# Nanobody interface with a Streptomyces vinaceus thioredoxin family protein

The target is a thioredoxin family protein from Streptomyces vinaceus.

Target sequence: MTNYLLFTSTTCGPCKFAKPTIHRVAIEKDVSVDDVVFQEAEGDSMFEVYEVSMVPTLMAIGEDDKEIERLVGKFTASAIGEFMEKTK

Starting nanobody, numbered sequentially along the chain: QVQLVESGGGLVQAGGSLRLSCAASRRLGDNTIIAWFRQAPGKEREFVAKIDWRDGRTTYGDSVKGRFTISRDKGKNTVYLQMDSLKPEDTAVYYCAAFIRGRVGGRVVLSDYWGQGTQVTVSS

Folding the sequences together gives this model.
Amino acid sequence: MTNYLLFTSTTCGPCKFAKPTIHRVAIEKDVSVDDVVFQEAEGDSMFEVYEVSMVPTLMAIGEDDKEIERLVGKFTASAIGEFMEKTK
Amino acid sequence: QVQLVESGGGLVQAGGSLRLSCAASRRLGDNTIIAWFRQAPGKEREFVAKIDWRDGRTTYGDSVKGRFTISRDKGKNTVYLQMDSLKPEDTAVYYCAAFIRGRVGGRVVLSDYWGQGTQVTVSS
């Protein structure tokens, strides 16, 4: 089962919009909202290690715990829906 | 639940070399990234290097590229940082950290574990 990690920061305005949009689209795409985990930056260590250069970033993690793909930038319902459909 | 112990720090003259070790308390899985960070007094913690446990891919901070080499020994459950051409500005406490993608109840969980650090002092 694919899991999703959303990387955000407390100073990221678009990140506030991203969370509810992702949850709404997850319901529409039959993705459990419990499979979407939010990771908030509290320093650069986690972002540096996972090479997250901007927020929001949505990362899809496969059953082998490898990253499948990530979505960076446009967080429209359409973009999230396409992303979840190809990675679920 | 992973303990990391750094060793190999000390006092060295500029231009010299040191090798740091980071031993993990248990076998690390393939979904682990081990990284070195450093912090000098009055400065923010700085990324030094990382290595992917699975495939050995490495990445270095700009200030150390070409002088430092990170490596791992899966059999010994240990990561090394070879530091060559040391400069006084390399003086810092060096921390080893493990970043692990794990699962709890089928959900991915990101965890990070940090050692207590080892002092490196480079004299001019």

All structures and changes in binding here come from computation, not measurement.

## CDR3 contacts

Swap in F99Q and the binder is predicted to end up far weaker than the starting design, which serves as the reference until a mutant outperforms it. Binder F99 rests against S45, M46, V49 and Y50 on a target helix. The mutant cannot be placed reliably, but a polar amide probably suits this largely hydrophobic surface poorly.

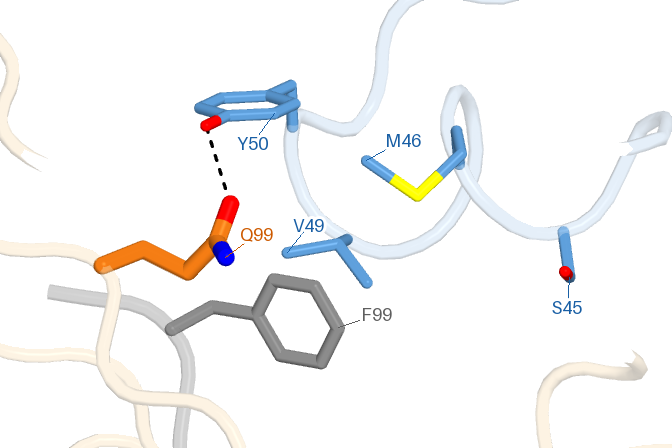
F99Q beside target S45, M46, V49 and Y50, with the old side chain gray, the new one orange and target residues blue. The close-ups each come from a single predicted structure, whose polar contacts are dashed; the text follows the consensus of the predictions, so the two can differ.

The bottom line on R107V/V108Q is poorer predicted binding. V107 lacks the arginine's hydrogen bond to the target's D34 backbone. Q108 hydrogen bonds to target N3 and meets V37, but leaves L5 and I61. Nearby, binder N31 and R103 lose their bonds to target D65, while binder R101 gains a salt bridge to it. Neither replacement can be blamed alone, and both are dropped.

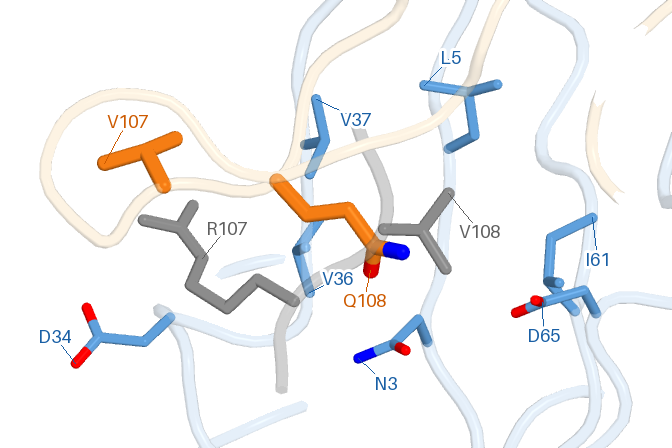
R107V/V108Q among target N3, L5, D34, V37, I61 and D65.

Against this target, R101G is computed to be unfavorable. Binder R101 lies against target Y50 and hydrogen bonds to the D65 backbone, whereas glycine only grazes D65. Removing the side chain probably leaves a gap and loosens the loop, which would fit binder R107 also losing its bond to the target's D34 backbone.

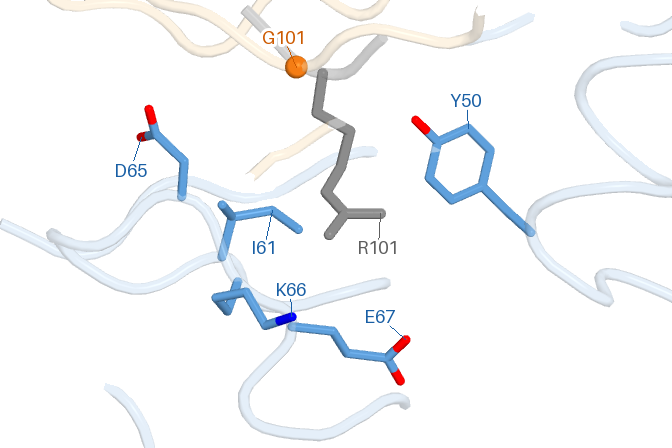
R101G near target Y50, I61, D65, K66 and E67.

For I100R, the predicted change in binding is essentially none, so the reference stands. Isoleucine and arginine both just brush target Y50. So little contact may explain why the position accepts such different chemistry.

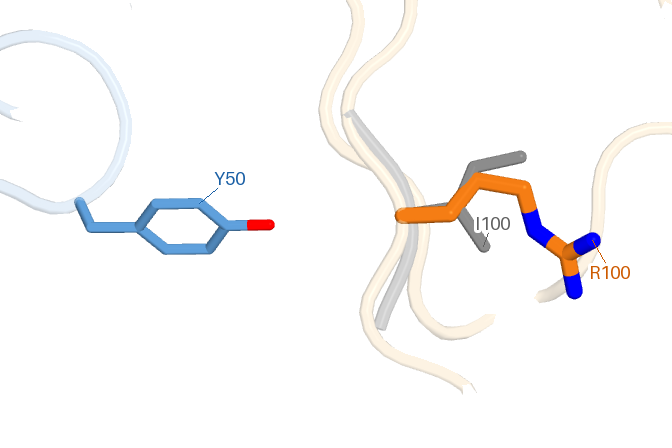
I100R next to target Y50.

## CDR1 and CDR2 at the target helix

The K50R mutant, set against the reference, is modelled as an equivalent binder and is not kept. Arginine preserves the salt bridge to target E51 and the hydrogen bond to the V49 backbone, but not the one to the E48 backbone. Binder R57 and T59 gain polar contacts with target E51, while binder N31 loses its bond to target D65. Such gains and losses may cancel.

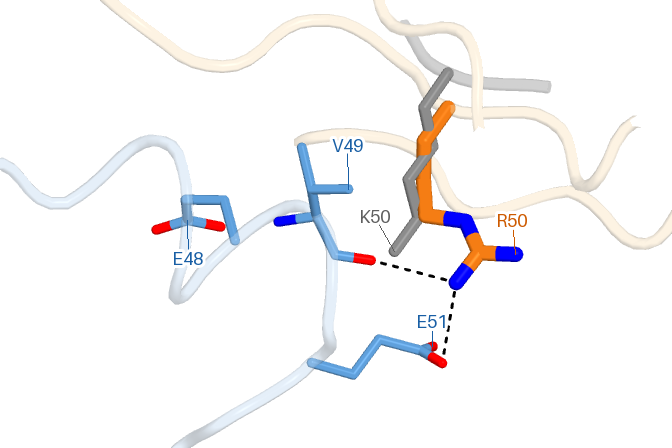
K50R with target E48, V49 and E51.

Put in I33W and the expected result is a much weaker binder. Binder I33 sits against target V49 and Y50. No dependable pose emerges with tryptophan, whose ring is plausibly too bulky for the space beside the helix.

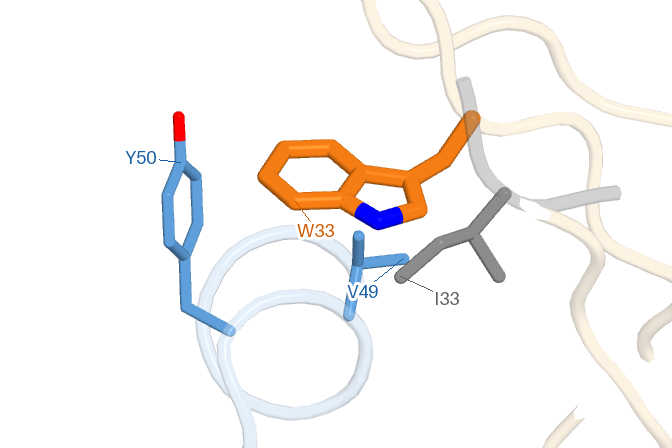
I33W facing target V49 and Y50.

## The acidic loop and the groove between helix and sheet

R103L comes down to far poorer predicted binding. Binder R103 forms a salt bridge with target D65 and a hydrogen bond to the G62 backbone. Leucine's side chain can make neither and finds no lasting contact, and binder N31 also loses its bond to target D65. This acidic target loop appears to favor a positively charged hydrogen bond donor.

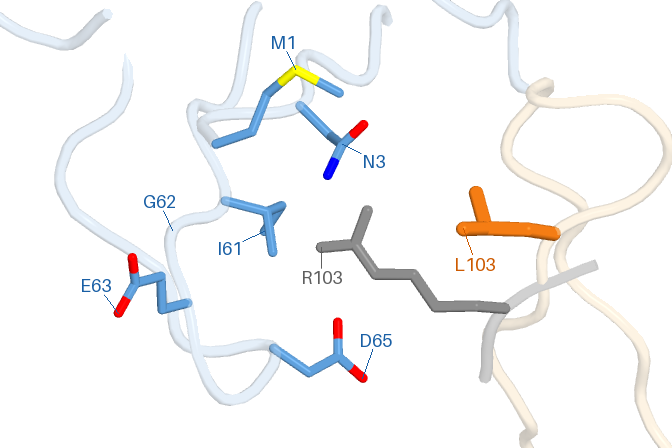
R103L near target M1, N3, I61, G62, E63 and D65.

L110E is modelled as strongly unfavorable for this target. Binder L110 nestles among target L5, F7, Q39, M46 and Y50, a mostly hydrophobic groove. The mutant's placement is uncertain, but burying a carboxylate there would probably be costly.

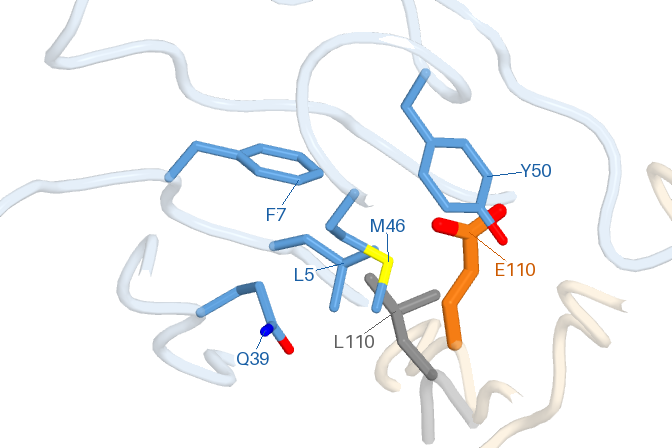
L110E, laid onto the reference pose, among target L5, F7, Q39, M46 and Y50.

With L110V, the computed change in binding is a large decrease. Valine still touches target M46 and Y50, and its backbone hydrogen bonds to Q39, but it no longer reaches L5 or F7 on the sheet. A hydrophobic side chain apparently also needs enough length here.

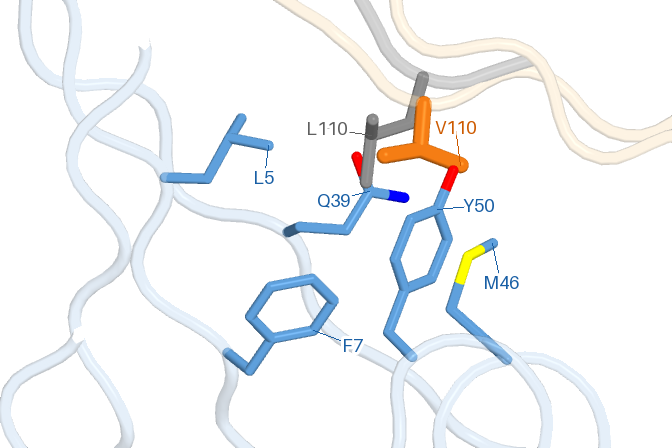
L110V with target L5, F7, Q39, M46 and Y50.

Compared with the reference, still the starting design, L110G is predicted to bind far more weakly. It yields no trustworthy pose. Glycine would presumably leave the groove empty and make the loop more flexible.

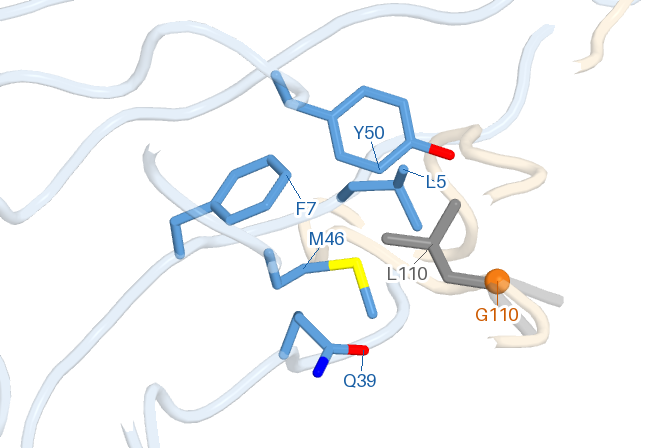
L110G, overlaid on the reference pose, beside target L5, F7, Q39, M46 and Y50.

Swap in R54W/R101I and the binder ends up stronger in the prediction, so this mutant becomes the reference. W54 keeps contact with target K66 without placing a positive charge beside it, and binder D52 gains a salt bridge to that lysine. I101 gives up the hydrogen bond to the target's D65 backbone but fits against Y50, I61 and D65. Relief of repulsion, better hydrophobic packing or both could be responsible.

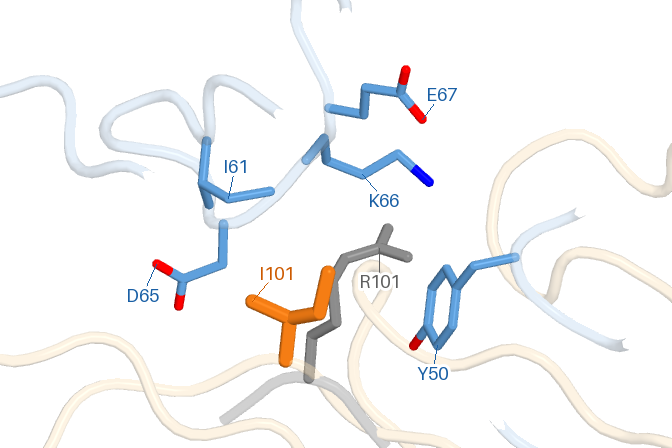
R101I among target Y50, I61, D65, K66 and E67.

The upshot of W54R/R107G is predicted binding about level with the new reference, which stays. The restored R54 now forms a salt bridge with target D64, while G107 loses the arginine's salt bridge to target D34. Since this mutant retains I101, it hints that tryptophan is not essential to the preceding gain.

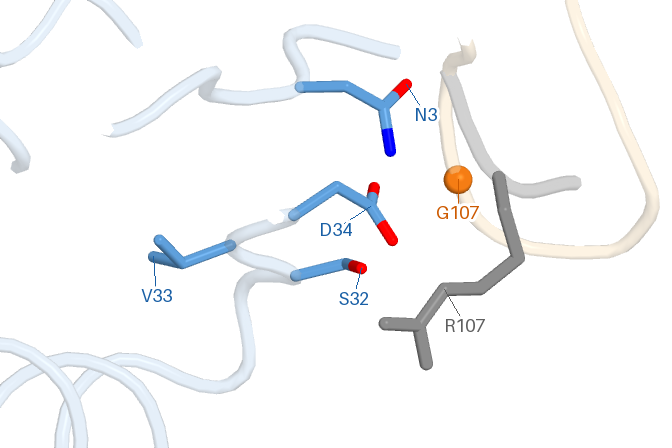
R107G, from the double mutant, near target N3, S32, V33 and D34.

## CDR3 across the helix and sheet

Toward the target, F99L is expected to be very unfavorable. Leucine keeps contact with target M46, V49 and Y50 but loses S45, and binder R107 and V108 lose contacts with target D34. Taken with F99Q, this suggests that the size and flat shape of the ring matter as well as its hydrophobicity.

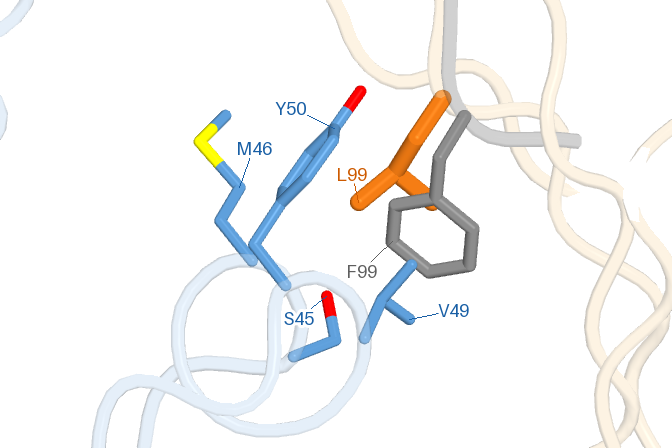
F99L against target S45, M46, V49 and Y50.

For R107G alone, the modelled change in binding is negligible, and arginine stays. Glycine forfeits the salt bridge to target D34 and only skims N3, S32 and D34, so that bridge seems to add little. The similar result with or without W54R also points to R101I as the likelier source of the earlier gain.

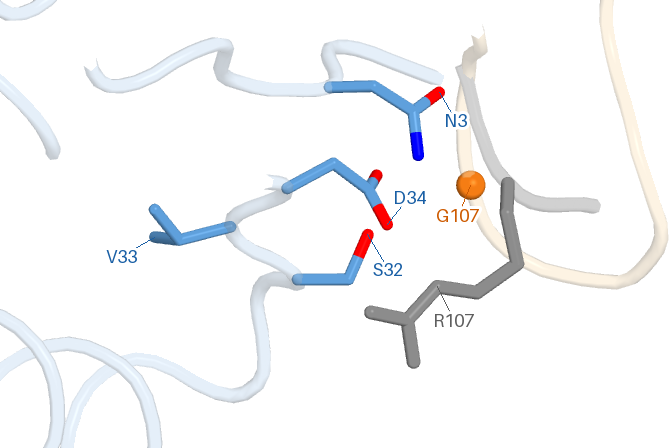
R107G beside target N3, S32, V33 and D34.

The L110I mutant, set against the reference, is a stronger predicted binder and is carried forward. In the reference, L110 touches target F7, M46 and Y50 but no longer L5. Isoleucine holds those contacts and reaches L5 as well. It branches like valine but is one carbon larger, which may let it fill the groove better.

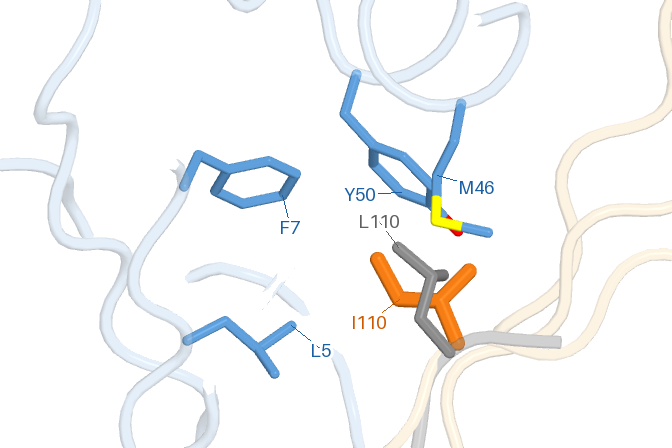
L110I among target L5, F7, M46 and Y50.

Introduce R107K and the nanobody is expected to bind much like the reference, so the replacement is not adopted. Lysine still lies against target D34 but makes no salt bridge, again suggesting that this charge pair is dispensable.

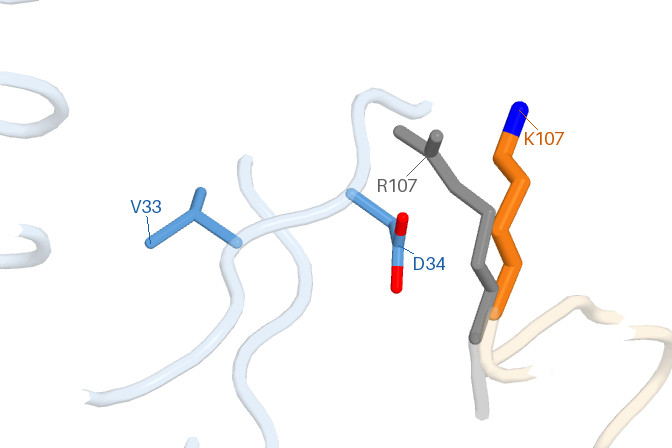
R107K next to target V33 and D34.

The bottom line on V108S is improved predicted binding, and it is kept. Valine contacts target N3, L5 and I61, with a backbone hydrogen bond to D34. Serine retains only N3 and hydrogen bonds to it, while binder R103 loses its own bond to that residue. A small polar group may suit this spot, although the contacts do not fully explain the gain: Q108 also bonds to target N3 in the poorer R107V/V108Q mutant.

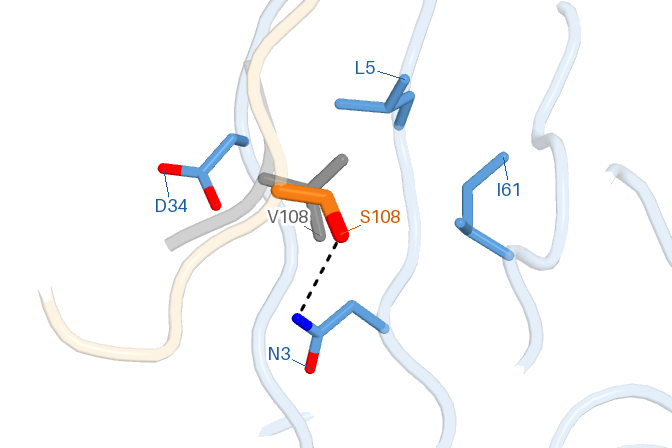
V108S with target N3, L5, D34 and I61.

## The whole interface

The best design overall is R54W/R101I/V108S/L110I. It is predicted to bind far better than the starting nanobody, and its interface is modelled with confidence.

Final sequence: QVQLVESGGGLVQAGGSLRLSCAASRRLGDNTIIAWFRQAPGKEREFVAKIDWWDGRTTYGDSVKGRFTISRDKGKNTVYLQMDSLKPEDTAVYYCAAFIIGRVGGRSVISDYWGQGTQVTVSS

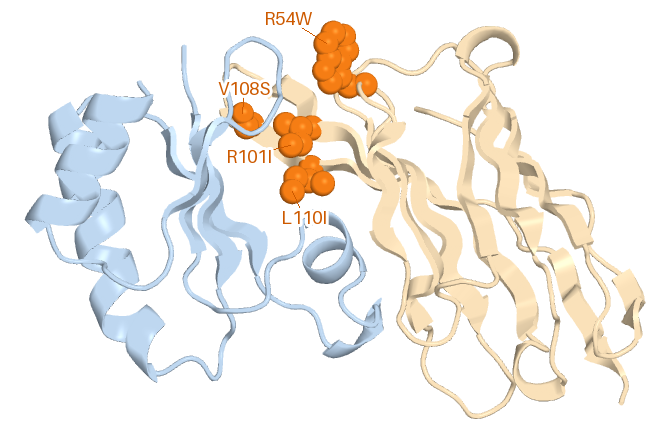
The final complex, with the target pale blue, the binder pale orange and side chains that differ from the start as orange spheres.

The predictions favor a closely fitted hydrophobic core around target M46, V49 and Y50. On the binder, that means phenylalanine at 99, a compact side chain such as isoleucine at 33, and isoleucine at 110 reaching target L5 and F7. Isoleucine at 101 probably extends this core toward target I61.

Around the core, they favor arginine at binder position 103 for target G62 and D65, and serine at binder position 108 for target N3. Lysine or arginine at binder position 50 pairs with target E51. Binder positions 54, 100 and 107 appear more tolerant.

The predictions argue against charge or a shorter side chain at 110, losing the ring at 99, tryptophan's bulk at 33, glycine at 101, and a hydrophobic replacement for the arginine at 103.